Tuning an antibody Fv against a Collinsella helix-turn-helix domain protein

The target, a helix-turn-helix domain protein from Collinsella: MQLTAKDPTAQLIDELDEVIANFKKRMAEQPMPCGSRALAFAMQAGLPPRMTYNVSDTAKYLGVDVKTLREEHKAGRLAFIIPVGQERGARIKVDEVDRWLAEN

The starting Fv: VH: QVQLVQSGAEVKKPGSSVKVSCKASGYTSIFFQMNWVRQAPGQGLEWMGWISFVIGLTYYNPKFKGRVTITADKSTSTAYMELSSLRSEDTAVYYCARVMFLDDRVYWGQGTTVTVSS VL: DIVMTQSPDSLAVSLGERATINCRSSQSLLDSDGNNWLEWYQQKPGQPPKLLIYKASNRASGVPDRFSGSGSGTDFTLTISSLQAEDVAVYYCFHTYESPDTFGGGTKVEIK

Predicted structure:
């Protein structure tokens, strides 16, 4: 019996290959296991390592205007940490920036 | 100091495209935004769009949507602006401007004259 | 889009006298952190623009102290306290408050 692309065994192999390809794609899109792309940018820009940065420092390490981050937040594409009762002091988690960078 | 050197003047026909380059020389950081601004003869300044060198994010003035493409090559510290479907009203001087967010400085290229004529 | 309206379109001022340039935006440029996202640029004939003032009132590095910016919200002013010959130029206001960034129409300053 010849194996063809349409037989059950060939179909299963194709499905497994697709799963493997999707897994490899997701791994390639993630930050390195030991670090963060956002944190690496921040340290390269001369900022001390932190889990969050204010909006101004985030804009600096990304090389964009502050308004870009505020517009992305307003559009729901970039989450800010804004503690209840505060008027100022929004911060952006490096994990959130990494997620946002993966979509660009 | 940082100097931005743009490609030379171009004469183009309507319907064609132009690609202007902007190369940084001297010591530079990657933590900046490169803007493109144009000025038609006897007219004011018009902002076209920008690119972040760090992350490659671009934004285009909706006035130019579909006709402007801005790219960057980090390895050569060069930004490019391509304007397609040229019209006579695209005749202008095209400037690049590097916005340095770490030190609040802006550096300008010398300008590139693009003439669109039959 | 935010429309930036400059006045006057041109201005002739005697050497050593004060020059005043106004810029009005169609909406407030003041953000929740108290920053006004308004810049002033100087452009001399045959040259690219040069940043004079950022965030409405901060003088850029190397800019003479005779240049000052003031105002908030929608109304902004560039003042040259004692006009010099080298100040003959076109002056533009420019906002970076929201996309797209836009320039004012410019104000040409000349010696009377």
């Amino acid at each position: 019996m010849q194996l063809t692309a349409k037989d059950p065994t060939a179909q299963l192999i194709d499905e497994l290959d697709e799963v493997i390809a999707n897994f490899k794609k997701r791994m390639a899109e993630q930050p390195m296991p030991c670090g963060s792309r956002a944190l690496a940018f921040a340290m390269q820009a001369g900022l001390p390592p932190r889990m969050t940065y204010n909006v101004s420092d985030t804009a600096k390490y990304l090389g964009v205007d502050v308004k870009t981050l505020r517009e992305e937040h307003k559009a729901g594409r970039l989450a800010f940490i804004i503690p209840v009762g505060q008027e100022r002091g929004a911060r952006i988690k490096v994990d959130e920036v990494d997620r946002w960078l993966a979509e660009n | 100091q940082v100097q931005l050197v743009q490609s030379g003047a171009e004469v183009k026909k309507p319907g064609s495209s132009v690609k202007v380059s902007c190369k940084a020389s001297g010591y530079t950081s990657i933590f900046f935004q490169m803007n493109w601004v144009r000025q038609a003869p006897g007219q004011g300044l018009e902002w076209m769009g920008w690119i972040s060198f760090v992350i490659g994010l671009t934004y285009y003035n909706p006035k130019f949507k579909g006709r402007v493409t801005i790219t960057a090559d980090k390895s050569t510290s060069t930004a490019y602006m391509e304007l397609s479907s040229l019209r006579s009203e695209d005749t202008a001087v095209y400037y690049c401007a590097r916005v340095m967010f770490l030190d609040d400085r802006v550096y300008w290229g010398q300008g590139t004259t693009v003439t669109v004529s039959s | 889009d935010i429309v930036m309206t400059q006045s006057p379109d041109s201005l002739a001022v005697s050497l050593g006298e004060r020059a005043t340039i106004n810029c009005r935006s169609s909406q407030s440029l003041l953000d929740s952190d108290g920053n006004n996202w308004l810049e002033w640029y100087q452009q001399k004939p045959g040259q690219p623009p040069k940043l004079l003032i950022y965030k409405a009132s901060n003088r850029a590095s190397g800019v003479p102290d005779r240049f000052s910016g003031s105002g908030s919200g929608t109304d902004f002013t560039l003042t040259i306290s004692s006009l010099q010959a080298e100040d003959v130029a076109v002056y533009y206001c420019f906002h970076t408050y929201e996309s797209p960034d836009t320039f004012g129409g410019g104000t040409k300053v000349e010696i009377k």

Numbering is sequential along each chain. Binder residues are marked VH or VL, and all others belong to the target.

At the start, the VH loops cover a hydrophobic patch (Phe41, Tyr61, Leu62, Trp100, Leu101) and the Gly63–Asp65 loop. The VL loops meet a charged helix carrying Lys67, Arg70 and Glu71. All structures and binding effects here are computed estimates that would need confirming at the bench. Each trial is compared with the best design so far, the working design.

1. With VL Ser99Trp, the modelled complex seems far more loosely bound. The CDR-L3 serine hydrogen-bonds to Glu71 through both backbone and side chain, whereas the variant has no reliable pose. Tryptophan lacks the hydroxyl and is probably too bulky for this polar spot.

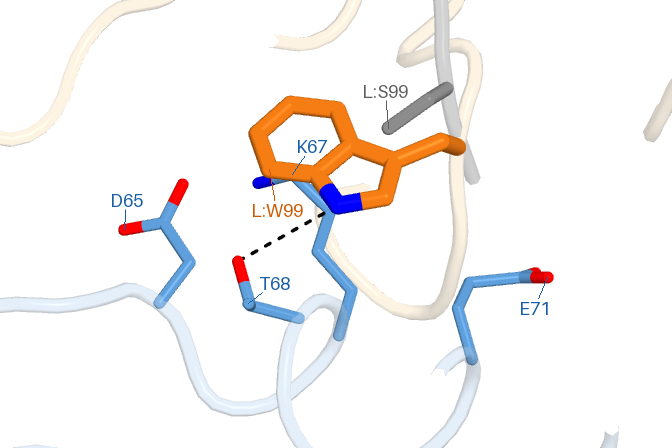
VL Ser99Trp, with the old side chain gray, the new one orange, and target Asp65, Lys67, Thr68 and Glu71 blue. Throughout, dashed lines are the polar contacts of just the one model drawn; some don't hold up in repeat predictions, and the text doesn't count them.

2. For this binder, combining VH Ile55Asn, VL Tyr97Leu and VL Ser99Thr greatly hinders predicted binding. Beforehand, VH Ile55 rests against Trp100 and Leu101, VL Tyr97 grazes Lys67, and VL Ser99 bonds to Glu71. The variant cannot be placed with confidence. A polar amide on the hydrophobic patch is a plausible cause, but the three changes are not separated.

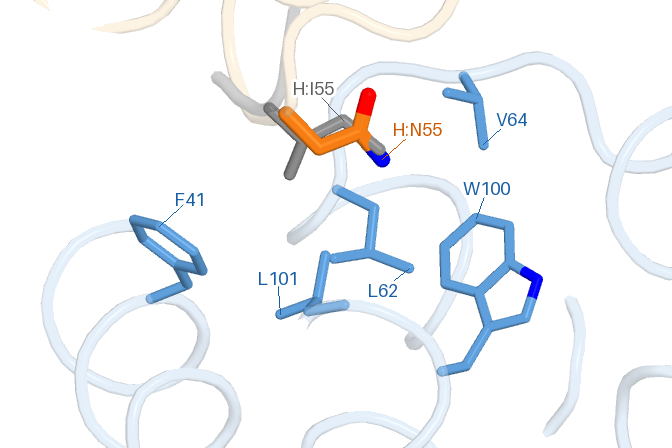
VH Ile55Asn laid onto the earlier pose, near target Phe41, Leu62, Trp100 and Leu101.

3. This trial tries VL Ser32Trp with VL Glu98Asp; binding drops, per model. Both original residues are peripheral, the serine brushing Arg70 and Arg88, the glutamate Lys67 and Glu71. No dependable pose emerges, and such light contacts do not explain the loss.

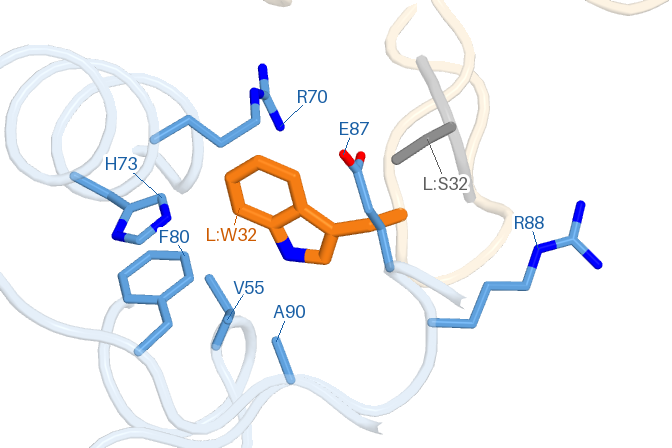
VL Ser32Trp, with target residues including Arg70, Glu87 and Arg88.

4. VH Leu57Phe, VL Tyr97Trp and VL Asp101Glu are evaluated together, and the prediction is strongly unfavorable. In the working design, VH Leu57 leans on Trp100, while VL Asp101 forms a salt bridge with Lys67 and VL Tyr97 skims that lysine. All three side chains grow, so crowding is possible, though there is no trustworthy pose to check.

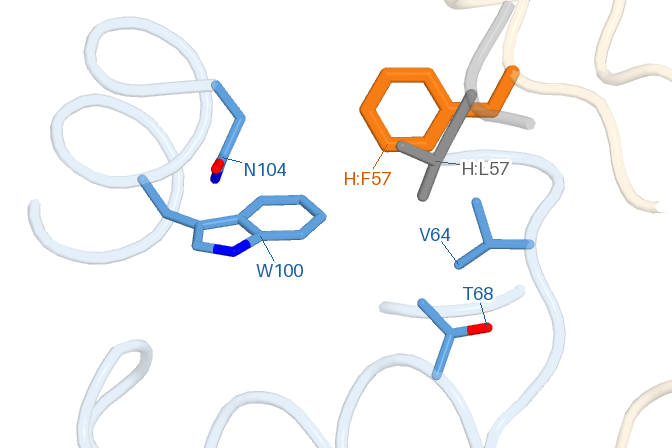
VH Leu57Phe, with target Val64, Thr68, Trp100 and Asn104.

5. With VH Ile55Met and VH Phe101Tyr, the predicted complex seems much looser. VH Phe101 in CDR-H3 lies across Lys60, Gly63, Val64 and Asp65, where an added hydroxyl may not fit. Flexible methionine may also suit Trp100 and Leu101 less well than branched isoleucine. The new pose is too uncertain to decide between these readings.

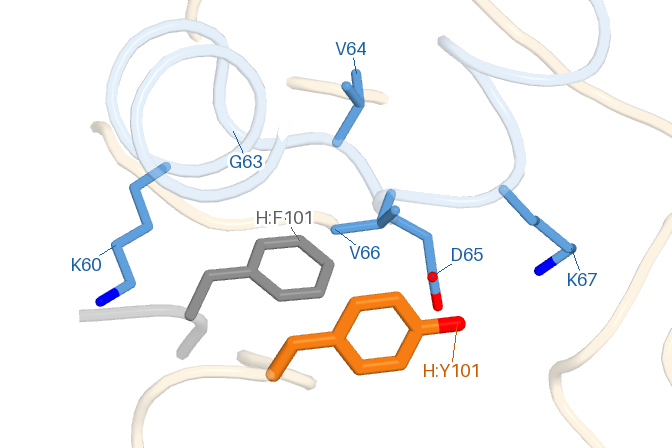
VH Phe101Tyr laid onto the earlier pose, near target Lys60 and Gly63 through Lys67.

6. For this binder, VH Leu102Arg plus VL Asp101His is predicted to be roughly binding-neutral. The histidine trades the Lys67 salt bridge for a hydrogen bond to Asp65, and the arginine keeps a faint contact with Ala45 but loses Lys60. The pose shifts, taking VH Phe31 off Tyr61 and bringing VH Ile55 onto Val64. Gains and losses appear to cancel, and neither change is kept.

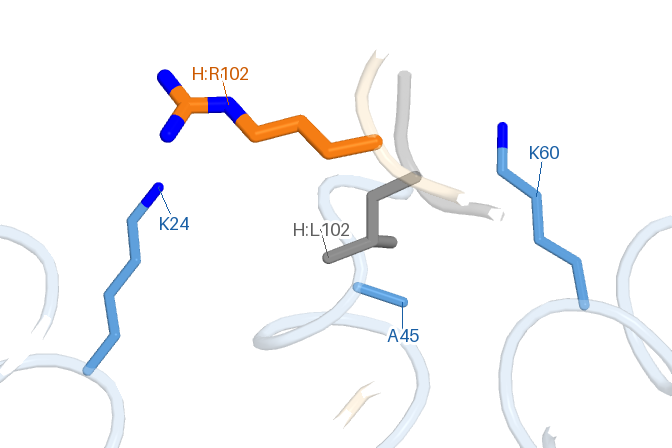
VH Leu102Arg, with the old binder laid onto the new pose, near target Lys24, Ala45 and Lys60.

7. This trial tries VH Leu57Tyr, VH Phe101Asp and VL Ser99Gln; modelled binding falls. The original residues contact Trp100, the Gly63 loop and Glu71, respectively, and the variant finds no convincing pose. Replacing a broad aromatic face with a small carboxylate plausibly costs packing, though the other changes may contribute.

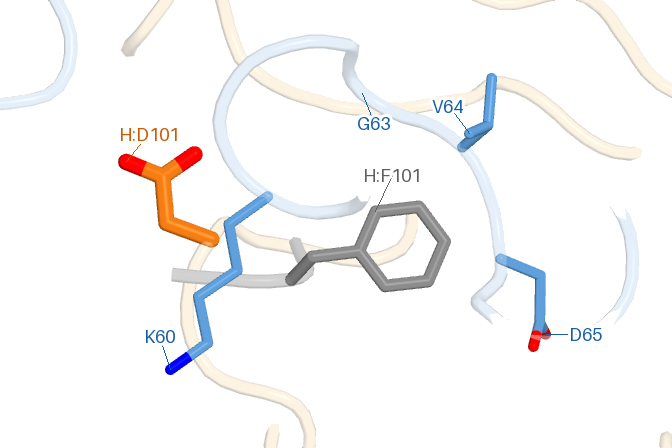
VH Phe101Asp laid onto the earlier pose, near target Lys60, Gly63, Val64 and Asp65.

8. VH Phe32Met is evaluated alone, and the computed call is unfavorable. This CDR-H1 phenylalanine only grazes Gly63, and the variant's placement is uncertain. Direct contacts do not account for the result.

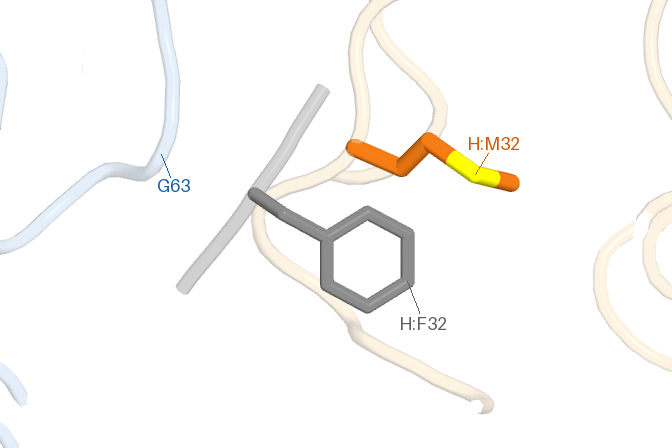
VH Phe32Met, with target Gly63.

9. With VH Val54Gly, the complex seems far more loosely bound in the model. The CDR-H2 valine sits against Phe41 and Leu62, and without it no reliable pose forms. Glycine removes the nonpolar side chain and frees the backbone, suggesting that this patch needs hydrophobic bulk.

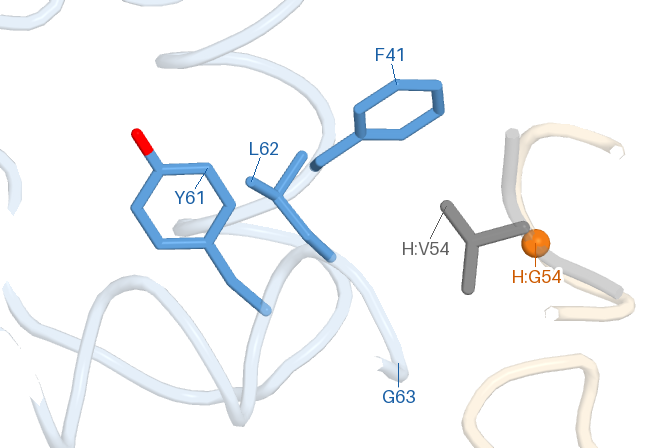
VH Val54Gly, with target Phe41, Tyr61, Leu62 and Gly63.

10. For this binder, VH Leu102Glu helps predicted binding and enters the working design. The CDR-H3 leucine only brushes Ala45 and Lys60, and the glutamate makes no lasting target contact, so contacts do not explain the gain. An acid may simply suit the edge of the interface near positively charged Lys60.

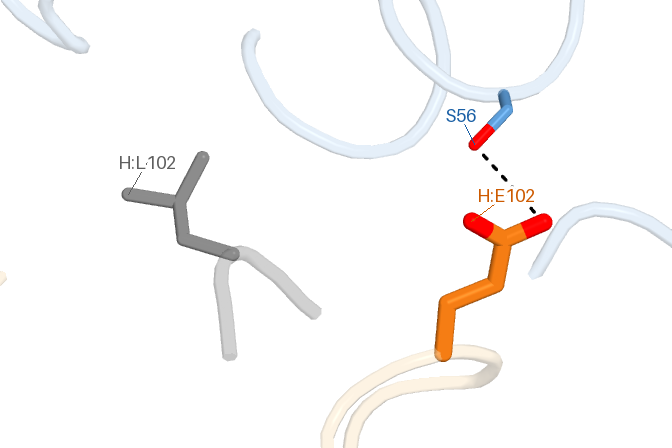
VH Leu102Glu, with the old binder laid onto the new pose, near target Ser56.

11. This trial tries VH Tyr59Lys with VL Ser99Thr; binding rises sharply, per model, and both are carried forward. The tyrosine has no consistent contact, but the lysine just reaches Thr68, Glu71 and Glu72, plausibly complementing their net negative charge. Threonine retains a hydroxyl and both hydrogen bonds to Glu71. Elsewhere, VH Trp50 gains a hydrogen bond to Asp65 as VH Gln33 loses one, and VH Leu57 leaves Trp100. Neither change can be credited alone.

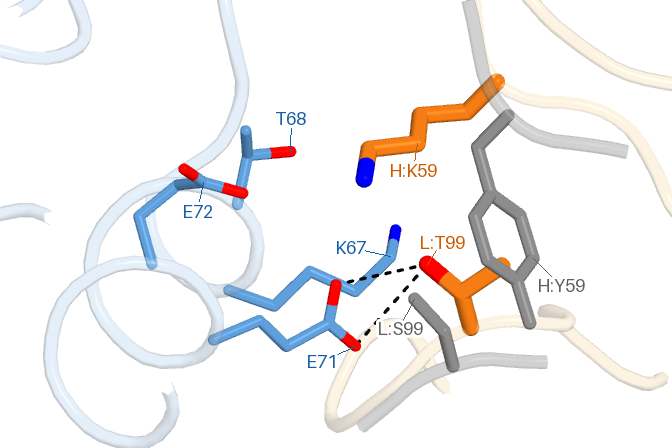
VL Ser99Thr and VH Tyr59Lys, with target Lys67, Thr68, Glu71 and Glu72.

12. VH Val54Glu, VL Trp37Tyr and VL Glu98Asn are assessed together, and the prediction is strongly unfavorable. VH Glu54 keeps Phe41 but loses Leu62 and Gly63, the smaller VL Tyr37 comes off Val66, and VL Asn98 stays peripheral. A charge on the hydrophobic patch and the lost packing probably outweigh a new salt bridge from VH Lys59 to Glu72.

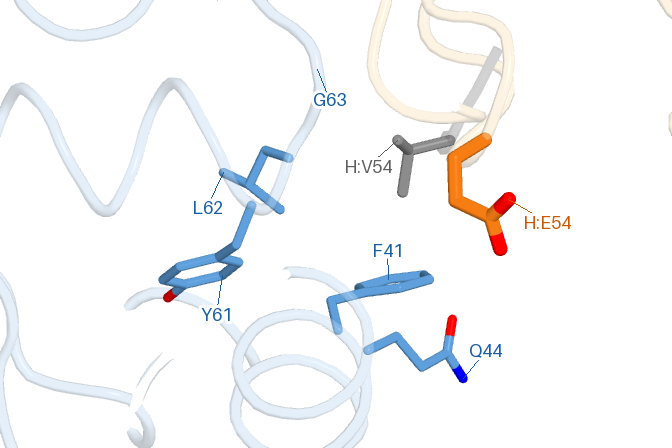
VH Val54Glu, with target Phe41, Gln44, Tyr61, Leu62 and Gly63.

13. With VH Ile55Asn and VL Tyr97Leu, the modelled complex seems much more loosely bound. VH Ile55 now contacts Phe41, Leu62, Trp100 and Leu101, while VL Tyr97 merely skims Lys67. As in trial 2, no credible pose results, and this time VL Thr99 is on both sides of the comparison. The contacts point toward the lost isoleucine, but the tyrosine could matter too.

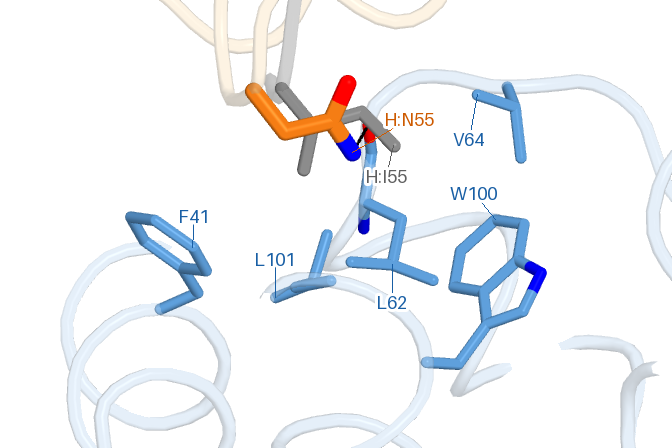
VH Ile55Asn, with target Phe41, Leu62, Val64, Trp100 and Leu101.

14. For this binder, VH Trp50Asn is about binding-neutral in the prediction and is not kept. Tryptophan covers Val64, Asp65 and Thr68 and hydrogen-bonds to Asp65, which asparagine hardly reaches. Other contacts may compensate: VH Leu57 returns to Trp100, VH Lys59 settles on Thr68, and VH Glu102 hydrogen-bonds to Ser56.

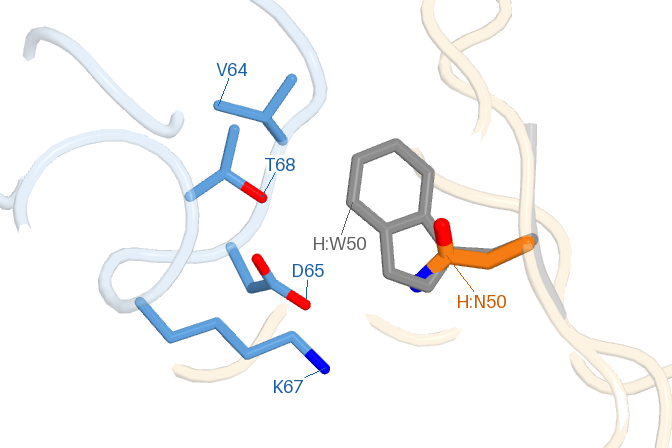
VH Trp50Asn, with target Val64, Asp65, Lys67 and Thr68.

15. This trial tries VH Val54Ala, VH Ile55Leu and VL Tyr97Arg; computed binding drops steeply. Alanine loses Phe41 and Gly63 and scarcely reaches Leu62. Leucine keeps the isoleucine's partners, and arginine still only grazes Lys67. VH Trp50 also gives up Val64 and Asp65 to VH Gln33. Too little bulk at VH 54 would agree with trial 9, although that change is not isolated here.

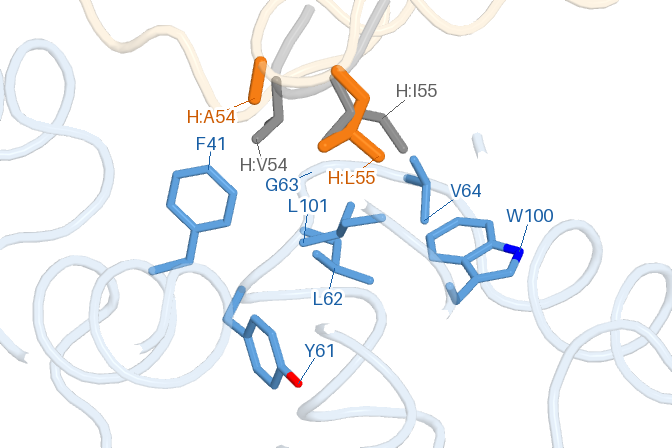
VH Ile55Leu and VH Val54Ala, with target residues including Phe41, Leu62, Trp100 and Leu101.

16. VH Gln33Ile, VL Trp37Tyr and VL Glu98Lys are evaluated as a set, and the predicted effect is unfavorable. Isoleucine fits more closely against Gly63, Val64 and Asp65, tyrosine keeps Val66 this time, and lysine remains marginal near Lys67 and Glu71. However, VL Thr99 loses its side-chain bond to Glu71, VH Trp50 leaves Thr68, and VH Phe101 leaves Val64. Those losses may outweigh the closer local fit.

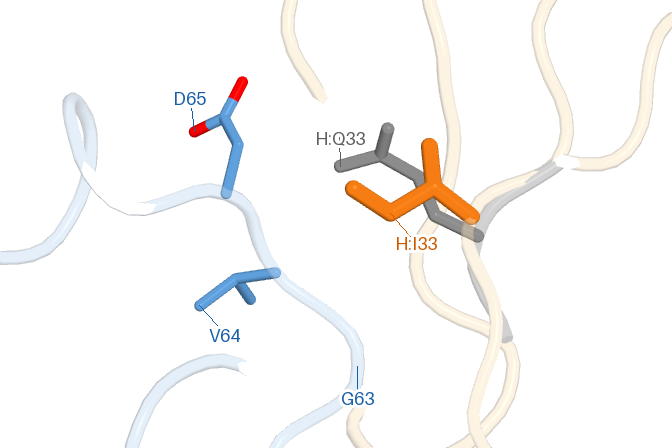
VH Gln33Ile, with target Gly63, Val64 and Asp65.

17. With VH Phe32Ser, VH Ser52Ala and VH Val54Leu, the modelled complex seems more tightly bound, and all three join the working design. Leucine puts a larger nonpolar group on Phe41 and Leu62, from which VH Ile55 withdraws. Alanine gives up hydrogen bonds to the Leu62 and Gly63 backbone, while VH Gln33 gains one to the Asp65 backbone. VH Ser32, like the phenylalanine, only brushes Gly63. Better filling of the hydrophobic patch is plausible, but the gain belongs to the set.

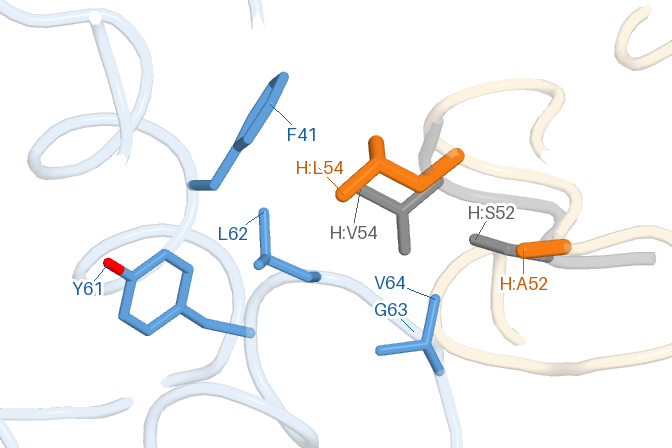
VH Val54Leu and VH Ser52Ala, with target Phe41 and Tyr61 through Val64.

18. For this binder, combining VH Ser32Thr, VL Thr96Tyr and VL Tyr97Arg hinders predicted binding. Before and after, VH 32 lightly touches Gly63 and both VL positions skim Lys67. A hydrogen bond to Asp65 passes from VH Trp50 to VH Gln33. These small differences leave the decline unexplained.

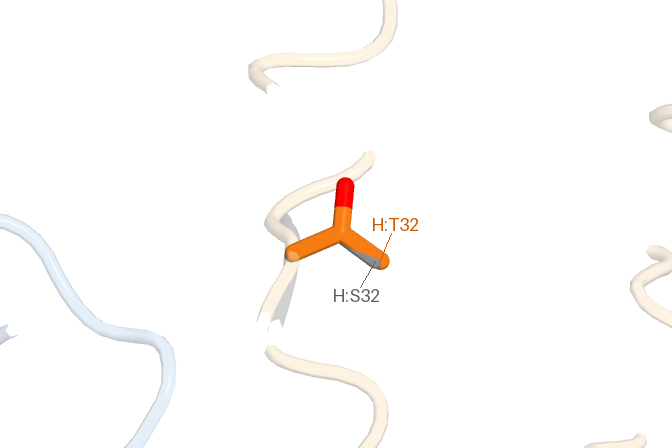
VH Ser32Thr, with no target residue close enough to be drawn.

The best design overall comes from trial 17 and is predicted to bind far better than the start. It carries VH Phe32Ser, Ser52Ala, Val54Leu, Tyr59Lys and Leu102Glu, plus VL Ser99Thr.

Its sequence: VH: QVQLVQSGAEVKKPGSSVKVSCKASGYTSIFSQMNWVRQAPGQGLEWMGWIAFLIGLTKYNPKFKGRVTITADKSTSTAYMELSSLRSEDTAVYYCARVMFEDDRVYWGQGTTVTVSS VL: DIVMTQSPDSLAVSLGERATINCRSSQSLLDSDGNNWLEWYQQKPGQPPKLLIYKASNRASGVPDRFSGSGSGTDFTLTISSLQAEDVAVYYCFHTYETPDTFGGGTKVEIK

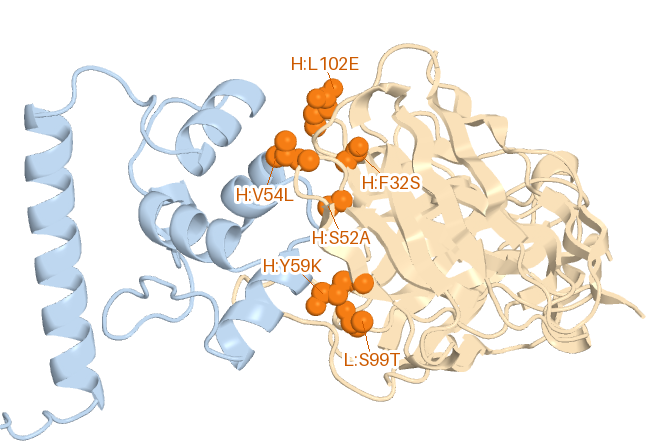
The whole final complex, with the target pale blue, the binder pale orange, and side chains that differ from the start as orange spheres.

On the hydrophobic side of this target, the predictions favor branched nonpolar residues: VH Leu54 on Phe41 and Leu62, and VH Ile55 on Val64, Trp100 and Leu101. Aromatic rings add to that packing, with VH Phe31 on Gln44, Ala45 and Tyr61, and VH Phe101 across Lys60 and the Gly63 loop. VH Gln33 and VH Trp50 hydrogen-bond to Asp65, though the tryptophan appears replaceable.

Along the charged helix, they favor complementary polar groups. VH Lys59 and a small hydroxyl residue at VL 99 engage Glu71, while VL Asp31, VL Ser32 and VL Asp33 surround Arg70. VL Trp37 covers Val66, and VL Asp101 pairs with Lys67, a bridge that may be dispensable. At the periphery, VH 102 does better as glutamate than as leucine.

The clearest things to avoid, each predicted to hurt alone, are glycine at VH 54, tryptophan at VL 99 and methionine at VH 32. Alanine or glutamate at VH 54, and replacements of VH Ile55, VH Leu57, VH Phe101, VL Trp37, VL Tyr97 or VL Glu98, are disfavored only in combinations, so treat those warnings as less certain.